Side-chain replacements in a minibinder against a Methylocaldum CdiI protein

The target was a CdiI immunity protein domain-containing protein from Methylocaldum.

Target sequence: MMSSFPHLDSFIHIYFGQDFDLIADNMEDLVADFARSSSPDDIRALRADIARFFQQADVESAFKQVYENDIDPHAWHHTADSFLRRVDFLLSNNNP

Starting minibinder sequence: SEAAEFYVRHVSARLLRKAAREGRVAEEQVVLLADELARRFPDPPEHLLEVLEERGPDLISSPAEVERFVEAFRRRYEERRAQ

Backbone model:
Amino acid sequence: MMSSFPHLDSFIHIYFGQDFDLIADNMEDLVADFARSSSPDDIRALRADIARFFQQADVESAFKQVYENDIDPHAWHHTADSFLRRVDFLLSNNNP
Amino acid sequence: SEAAEFYVRHVSARLLRKAAREGRVAEEQVVLLADELARRFPDPPEHLLEVLEERGPDLISSPAEVERFVEAFRRRYEERRAQ
């Protein structure tokens, strides 16, 4: 089944849900790392997926259902809502 | 597809950046190689991710090895598609 949020799925899986040694230990540096590796379209596409994700009726339940195997946002001191808003804010500030 | 290119670019960049922190790849090469892989292999089959995760870090040990990695990756990609 094709994902409804393919860029967000990839972002979370690659940067937050894996066995890689962490290159960065905070969200700001992880998003900066993503931005340095991105085409201009990558940032736009990820932000668009986040915006569409917020159109769902219950963001917390939807986030848990899709990403529970990758990330627990409470371990980052966030809800799903605040996590996604923080990512989006940081993406807006990492505009090359 | 654009989603597939996004995926390949960022998986590749993540693997290469680990090698760059260890001094095995130049930092400027991380972005260029990830973009090159995304453009050359924008429709990766599912097993391609497995190959990248299992063999990528082990294959990249220096800037000279990066060029060998791209060629080895291309060869495995073509072999997997032929099956």
């Amino acid at each position: 089944m094709m994902s409804s949020f393919p860029h967000l799925d990839s972002f979370i899986h690659i940067y937050f849900g894996q066995d890689f040694d962490l290159i960065a230990d905070n969200m700001e540096d992880l998003v900066a790392d993503f931005a340095r590796s991105s085409s201009p379209d990558d940032i736009r596409a990820l932000r668009a997926d986040i915006a569409r994700f917020f159109q769902q009726a219950d963001v917390e339940s939807a986030f848990k259902q899709v990403y529970e195997n990758d990330i627990d946002p409470h371990a980052w001191h966030h809800t799903a809502d605040s996590f996604l808003r923080r990512v989006d804010f940081l993406l807006s500030n990492n505009n090359p | 597809s654009e989603a597939a290119e996004f995926y390949v670019r960022h998986v590749s960049a993540r693997l290469l950046r680990k090698a760059a922190r260890e001094g095995r790849v130049a930092e400027e090469q991380v972005v260029l190689l990830a973009d090159e892989l995304a453009r050359r292999f924008p429709d990766p089959p599912e097993h391609l991710l497995e190959v990248l995760e299992e063999r990528g870090p082990d294959l990249i040990s220096s800037p000279a090895e990066v060029e060998r990695f791209v060629e080895a990756f291309r060869r495995r990609y073509e072999e997997r598609r032929a099956q």

Every structure and every verdict on binding here came from computational prediction, and none from measurement.

The starting design served as the first parent and received V11G and L15D in helix 1, where V11 had rested against target I14 and L15 against target F20. The variant ranked far worse. It had no dependable bound structure from which to read contacts. Glycine probably loosened the helix, while aspartate would have put a charge beside an aromatic ring.

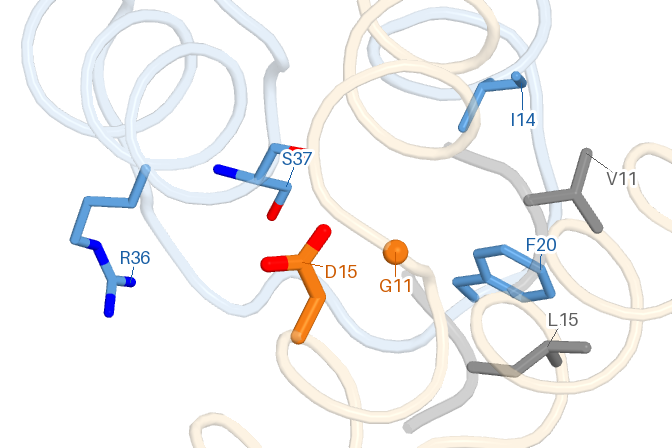
V11G and L15D laid onto the parent's pose near target I14, F20, R36 and S37, with old side chains gray, new ones orange and target residues blue. Dashes in these pictures mark polar contacts in a single prediction; some don't hold up in repeat predictions, and the text doesn't count them.

Y7V and R21V replaced two binder residues that lay against target isoleucines, Y7 on I14 and R21 on I23. The pair was predicted to diminish binding sharply, and the binder's placement became uncertain. Valine is short and a mediocre helix former, so lost reach or a weaker helix may have been responsible.

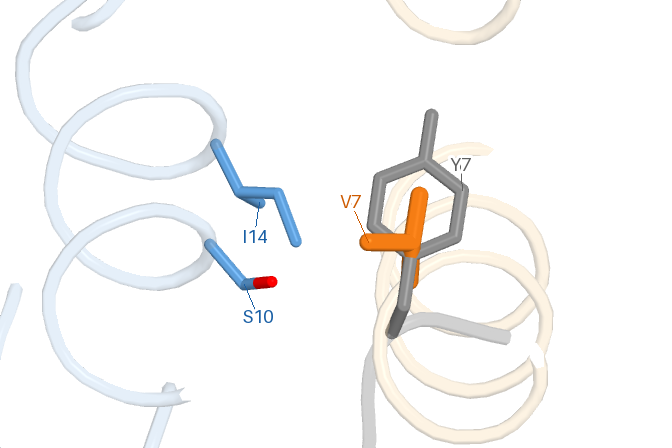
Binder Y7V beside target S10 and I14.

The next variant carried E2D and F6W. Binder E2 had only grazed target H7, whereas F6 sat among target H7, S10, F34, D42 and L46. It ranked much worse than the parent. No reliable complex emerged, but one reading was that tryptophan's double ring was too bulky for the space around F6.

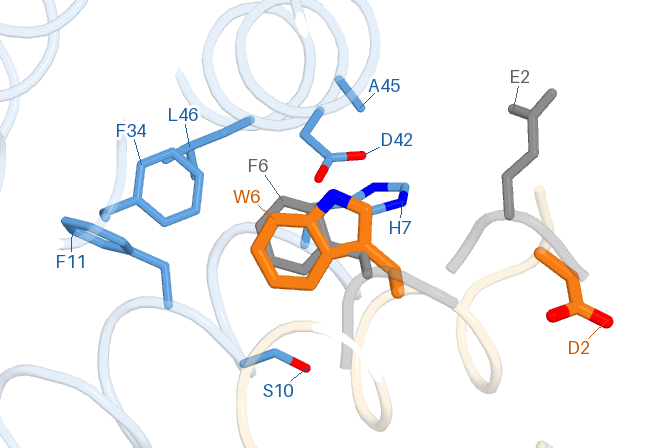
Binder F6W and E2D with target residues including H7, S10, F34 and D42.

E2A and F6L changed the same binder positions, one at the edge of target H7 and the other in the pocket lined by target F34. Predicted binding was greatly diminished, and the docking was unresolved. Leucine is hydrophobic but lacks a flat aromatic face, which may have mattered here, although a cost from E2A could not be excluded.

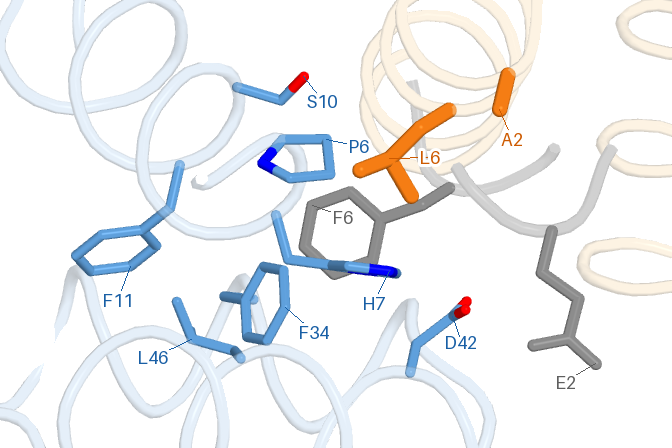
Binder F6L and E2A near target P6, H7, S10, F34 and D42.

F6M was then combined with R14E, altering both the binder's pocket residue and an arginine that leaned on target I14. This variant ranked far worse and gave no trustworthy arrangement of the chains. Flexible methionine may have filled the pocket poorly, and glutamate may have been unwelcome near the target's aspartates.

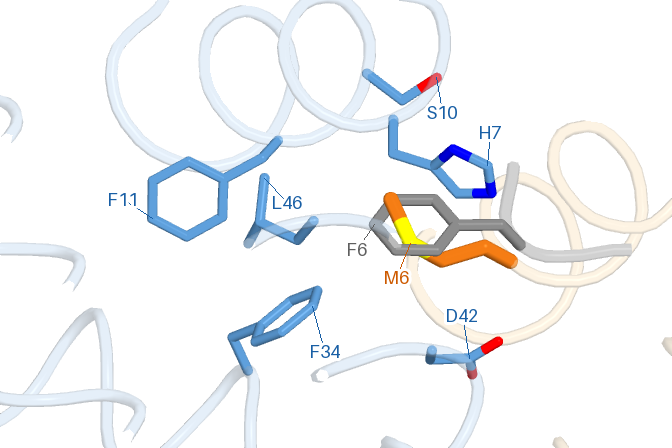
Binder F6M among target H7, S10, F11, F34, D42 and L46.

R9N and V31G came next. Binder R9 had formed a salt bridge with target D42, and V31, in helix 2, had lightly brushed target R36 and S37. Together the replacements were predicted to diminish binding substantially. The binder could not be placed with confidence. Loss of the charge pair was a plausible cause, as was a glycine within the helix.

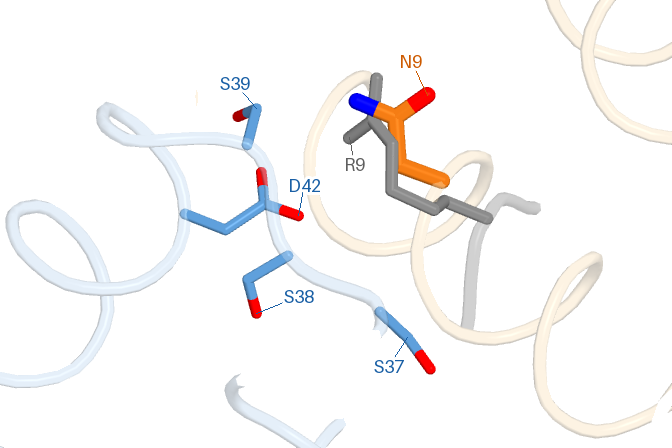
Binder R9N overlaid on the parent's pose, with target S37, S38, S39 and D42.

Another variant joined H10M to A13S. Binder H10 had nestled against target I14, Y15, F34, S37 and S38, with hydrogen bonds to Y15, S38 and D42, while binder A13 scarcely reached target S37. The ranking was much worse, with no credible bound model. Methionine cannot reproduce histidine's hydrogen bonding, which suggested that this partly polar site needed more than hydrophobic bulk.

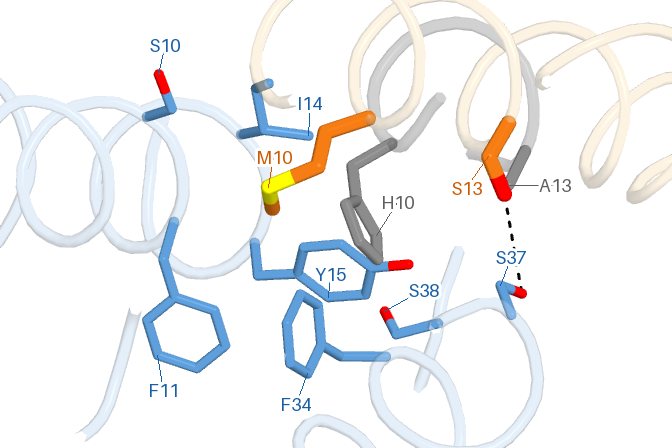
Binder H10M and A13S with target residues including I14, Y15, F34, S37 and S38.

F6E and R21A replaced the binder ring next to target F34 and the arginine lying on target I23. The variant ranked far worse than the parent. Its geometry was too uncertain to interpret, but in the parent's orientation glutamate would have entered a largely hydrophobic pocket beside the like charge of target D42.

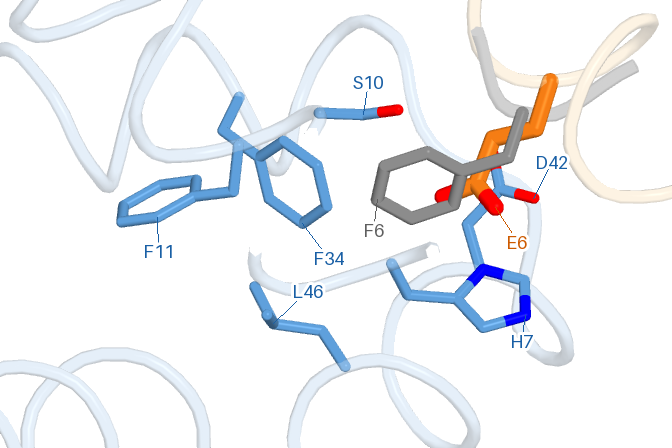
Binder F6E surrounded by target H7, S10, F11, F34, D42 and L46.

Y7T and R14Y changed two binder residues that both touched target I14. Predicted binding was about the same, and the parent was retained. Binder T7 hydrogen-bonded to target S10. Binder Y14 spread across target I14, Y15, F20, D21 and I23 and hydrogen-bonded to the backbone of D21 and I23, and binder R21 also gained a bond to the I23 backbone. A gain from the new tyrosine may have been offset by losing the ring at position 7.

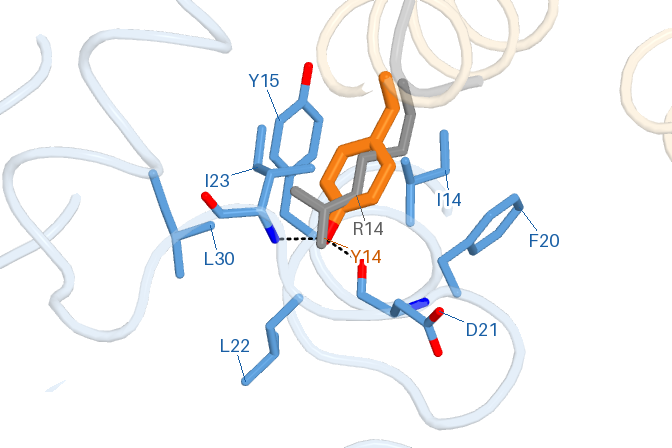
Binder R14Y with target I14, Y15, F20, D21, L22, I23 and L30.

F6Q was paired with R17Y. Binder F6 occupied its pocket by target F34, while R17 touched target I23, formed a salt bridge with D33 and hydrogen-bonded to S37, close to the like charge of target R36. The combination was predicted to diminish binding severely, and no convincing interface formed. Glutamine was probably too polar for the pocket, and tyrosine could not have kept the salt bridge.

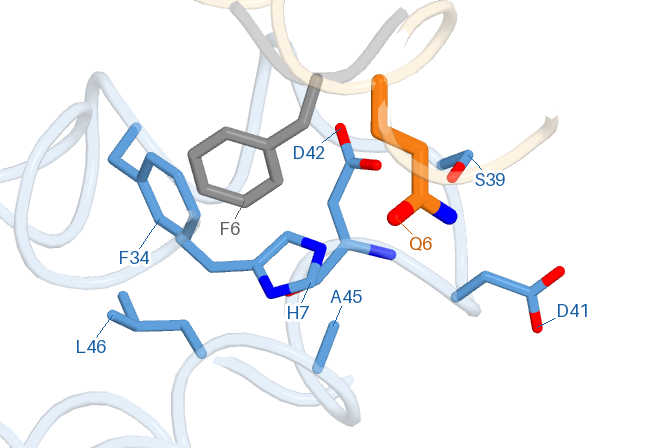
Binder F6Q superimposed on the parent's pose, with target residues including H7, F34, D42 and L46.

A3L and D35R followed. Binder A3 had sat against target P6, and D35, in helix 2, had no lasting target contact. Compared with the parent, the variant ranked far worse. Its bound position was unreliable. Leucine may have crowded a close approach that suited alanine, though the charge reversal could also have contributed.

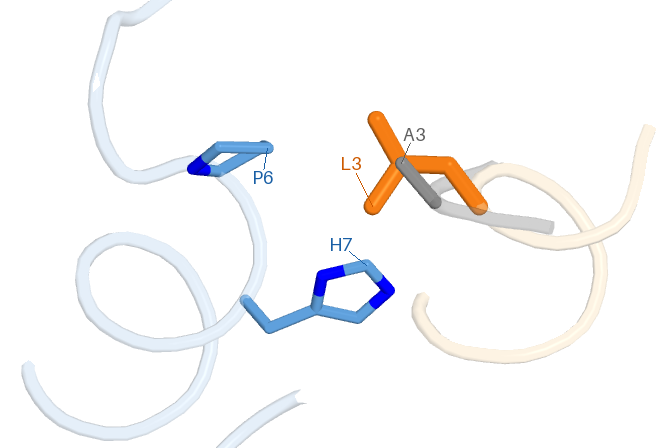
Binder A3L next to target P6 and H7.

H10W and R17N replaced the binder histidine bonded to target Y15, S38 and D42 and the arginine paired with target D33. Modelled binding diminished steeply, leaving no well-defined complex. Tryptophan was probably too large to adopt histidine's bonding geometry, and asparagine lacked both the reach and the charge of arginine.

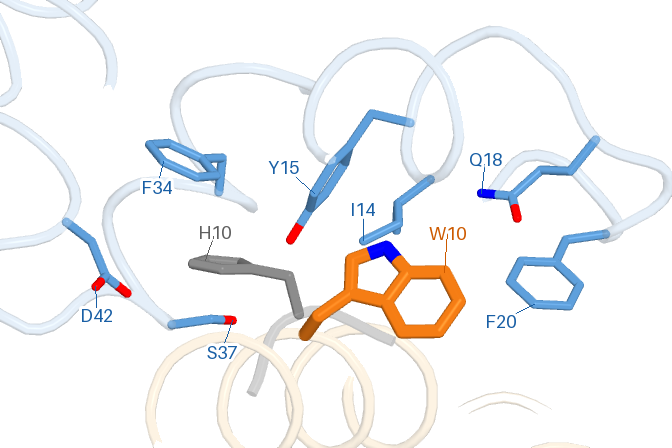
Binder H10W laid onto the parent's pose, with target residues including I14, Y15, F34, S37 and D42.

With R9I and R14H, the binder residues exchanged were the salt-bridge partner of target D42 and the arginine resting on target I14. This variant ranked much worse, and its contacts could not be assigned. As with R9N, losing the positive charge facing D42 offered an explanation, but the histidine's share was unknown.

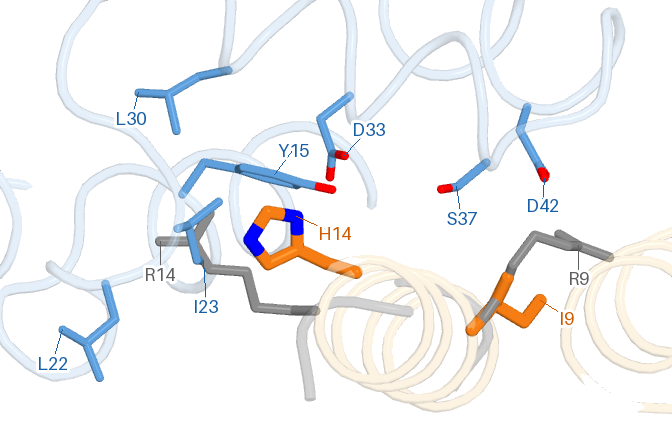
Binder R14H and R9I with target residues including Y15, L22, I23, D33 and D42.

R14Y was next tried with E36R. Binder R14 touched target I14, while binder E36, in helix 2, made no consistent contact. The variant ranked better and became the parent. Y14 again covered target I14, Y15, F20, D21 and I23 and bonded to the backbone of D21 and I23, while the binder's new R36 found no steady partner. Binder E2 gained packing and a hydrogen bond with target H7 but approached the like charge of target D42. Binder F6 lost touch with target L46, and binder H10 with target Y15. Tyrosine, offering a ring for packing and a hydroxyl for backbone bonding, seemed the likelier source of the gain, though neither replacement was tested alone.

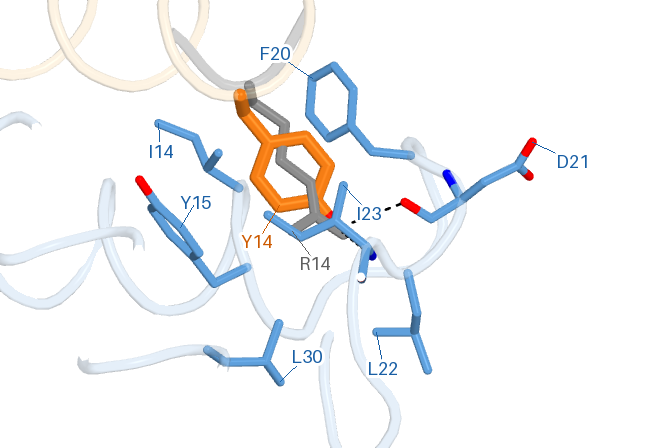
Binder R14Y alongside target I14, Y15, F20, D21, L22, I23 and L30.

On this parent, V8A and V11H were made. Binder V8 had no stable contact with the target, and V11 now lay against target I14 and F20. The pair was predicted to boost binding, and both replacements were carried forward. H11 touched target I14, A8 remained unengaged, and binder Y7 reached target H13. Binder E2 was no longer close to target D42, but binder H10 lost its hydrogen bond to target S38 and binder Y14 its packing against target D21. These mixed shifts did not clearly explain the gain. Removing two branched valines may have steadied helix 1.

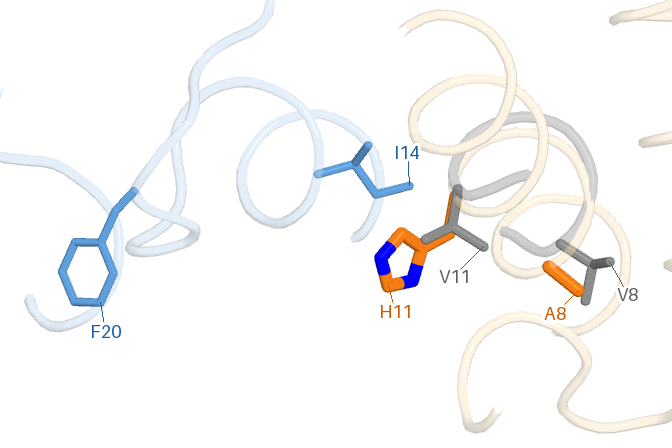
Binder V11H and V8A with target I14 and F20.

Q29L, in binder helix 2, and P45G, in helix 3, replaced residues with no persistent target contact. The variant ranked better and was adopted as the parent. Neither new residue engaged the target, so the contacts did not account for the result. An effect on the binder's own fold was possible.

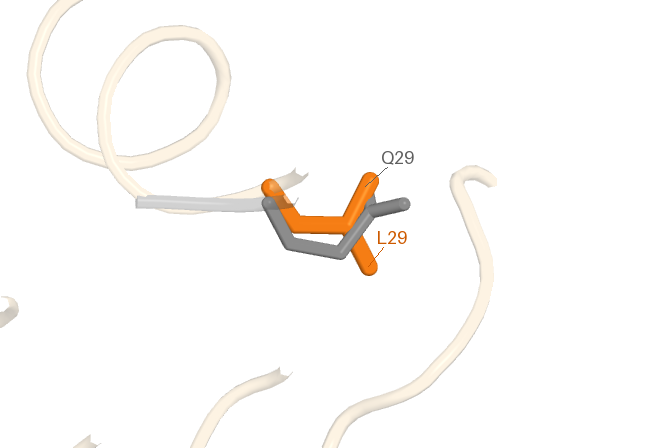
Binder Q29L, with no target residue near enough to be drawn.

F6L was then combined with R36A. Binder F6 lay against target H7, S10, F34 and D42, and binder R36 had no regular partner on the target. Predicted binding was greatly diminished. L6 kept only target H7 and A36 made no steady contact, while binder E2 let go of target H7 and binder A3 of target P6. Leucine apparently failed to fill the pocket and hold the start of helix 1 in place, although R36A might have added to the loss.

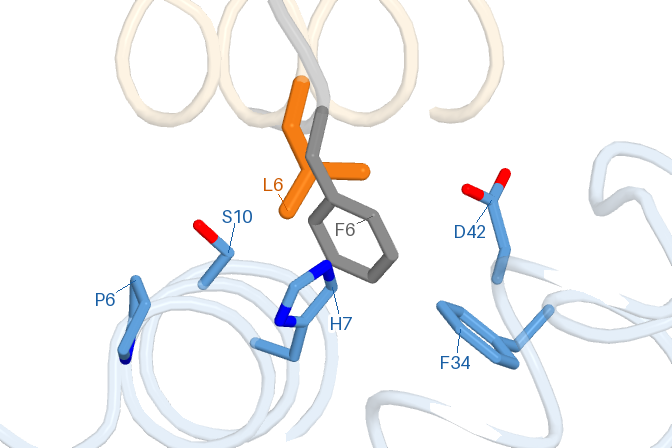
Binder F6L with target P6, H7, S10, F34 and D42.

R9E and Y14H altered the binder arginine paired with target D42 and the tyrosine that lay on target I14, Y15, L22 and I23 and bonded to the backbone of D21 and I23. The variant ranked far worse and could not be docked reliably. Glutamate would be expected to repel D42, and histidine was probably too short to make tyrosine's backbone bonds.

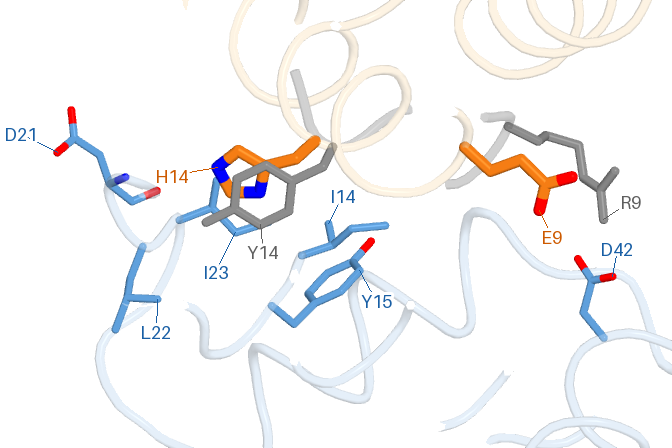
Binder Y14H and R9E overlaid on the parent's pose, with target I14, Y15, D21, L22, I23 and D42.

The best design overall carried V8A, V11H, R14Y, Q29L, E36R and P45G. It ranked far better than the starting design, and its interface was predicted with confidence.

Final sequence: SEAAEFYARHHSAYLLRKAAREGRVAEELVVLLADRLARRFPDPGEHLLEVLEERGPDLISSPAEVERFVEAFRRRYEERRAQ

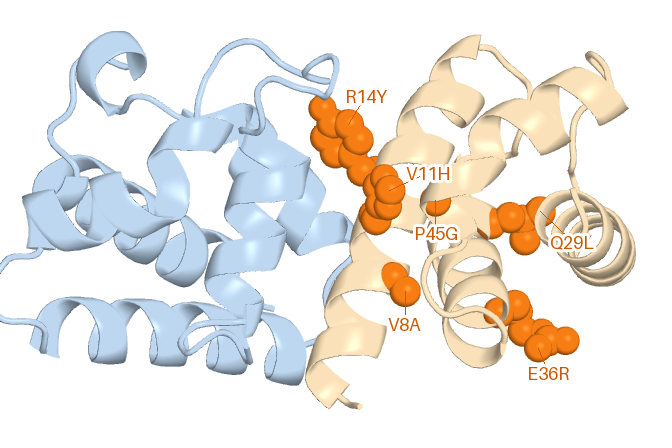
The whole final complex, with the target pale blue, the binder pale orange and side chains that differ from the start as orange spheres.

Against this target, the predictions favored an interface carried by binder helix 1. They preferred phenylalanine at position 6, against target H7, S10, F34 and D42, and every variant with a larger, aliphatic, polar or acidic residue there ranked far worse. At position 10 they favored histidine, which fitted against target F34, S37 and S38 while hydrogen-bonding to D42. At position 14 they favored tyrosine, for its packing from target I14 to L22 and I23 and its backbone hydrogen bonds, in designs that kept binder Y7. That ring and binder H11 also lay on target I14, and a small alanine at position 3 suited the approach to target P6.

Around this core, the favored design matched the target's charges: binder R9 with target D42, binder K18 with target D21, binder R21 with target D33 and binder E27 with target R36. Binder R17 added a hydrogen bond to target S37. The predictions argued against removing the positive charge at binder positions 9 or 17, pointing acids at hydrophobic patches, or putting glycine into the contacting faces of helices 1 and 2, while some changes away from the interface proved worth keeping. Because the replacements always came in pairs, each single-position preference remained an inference, best supported at position 6.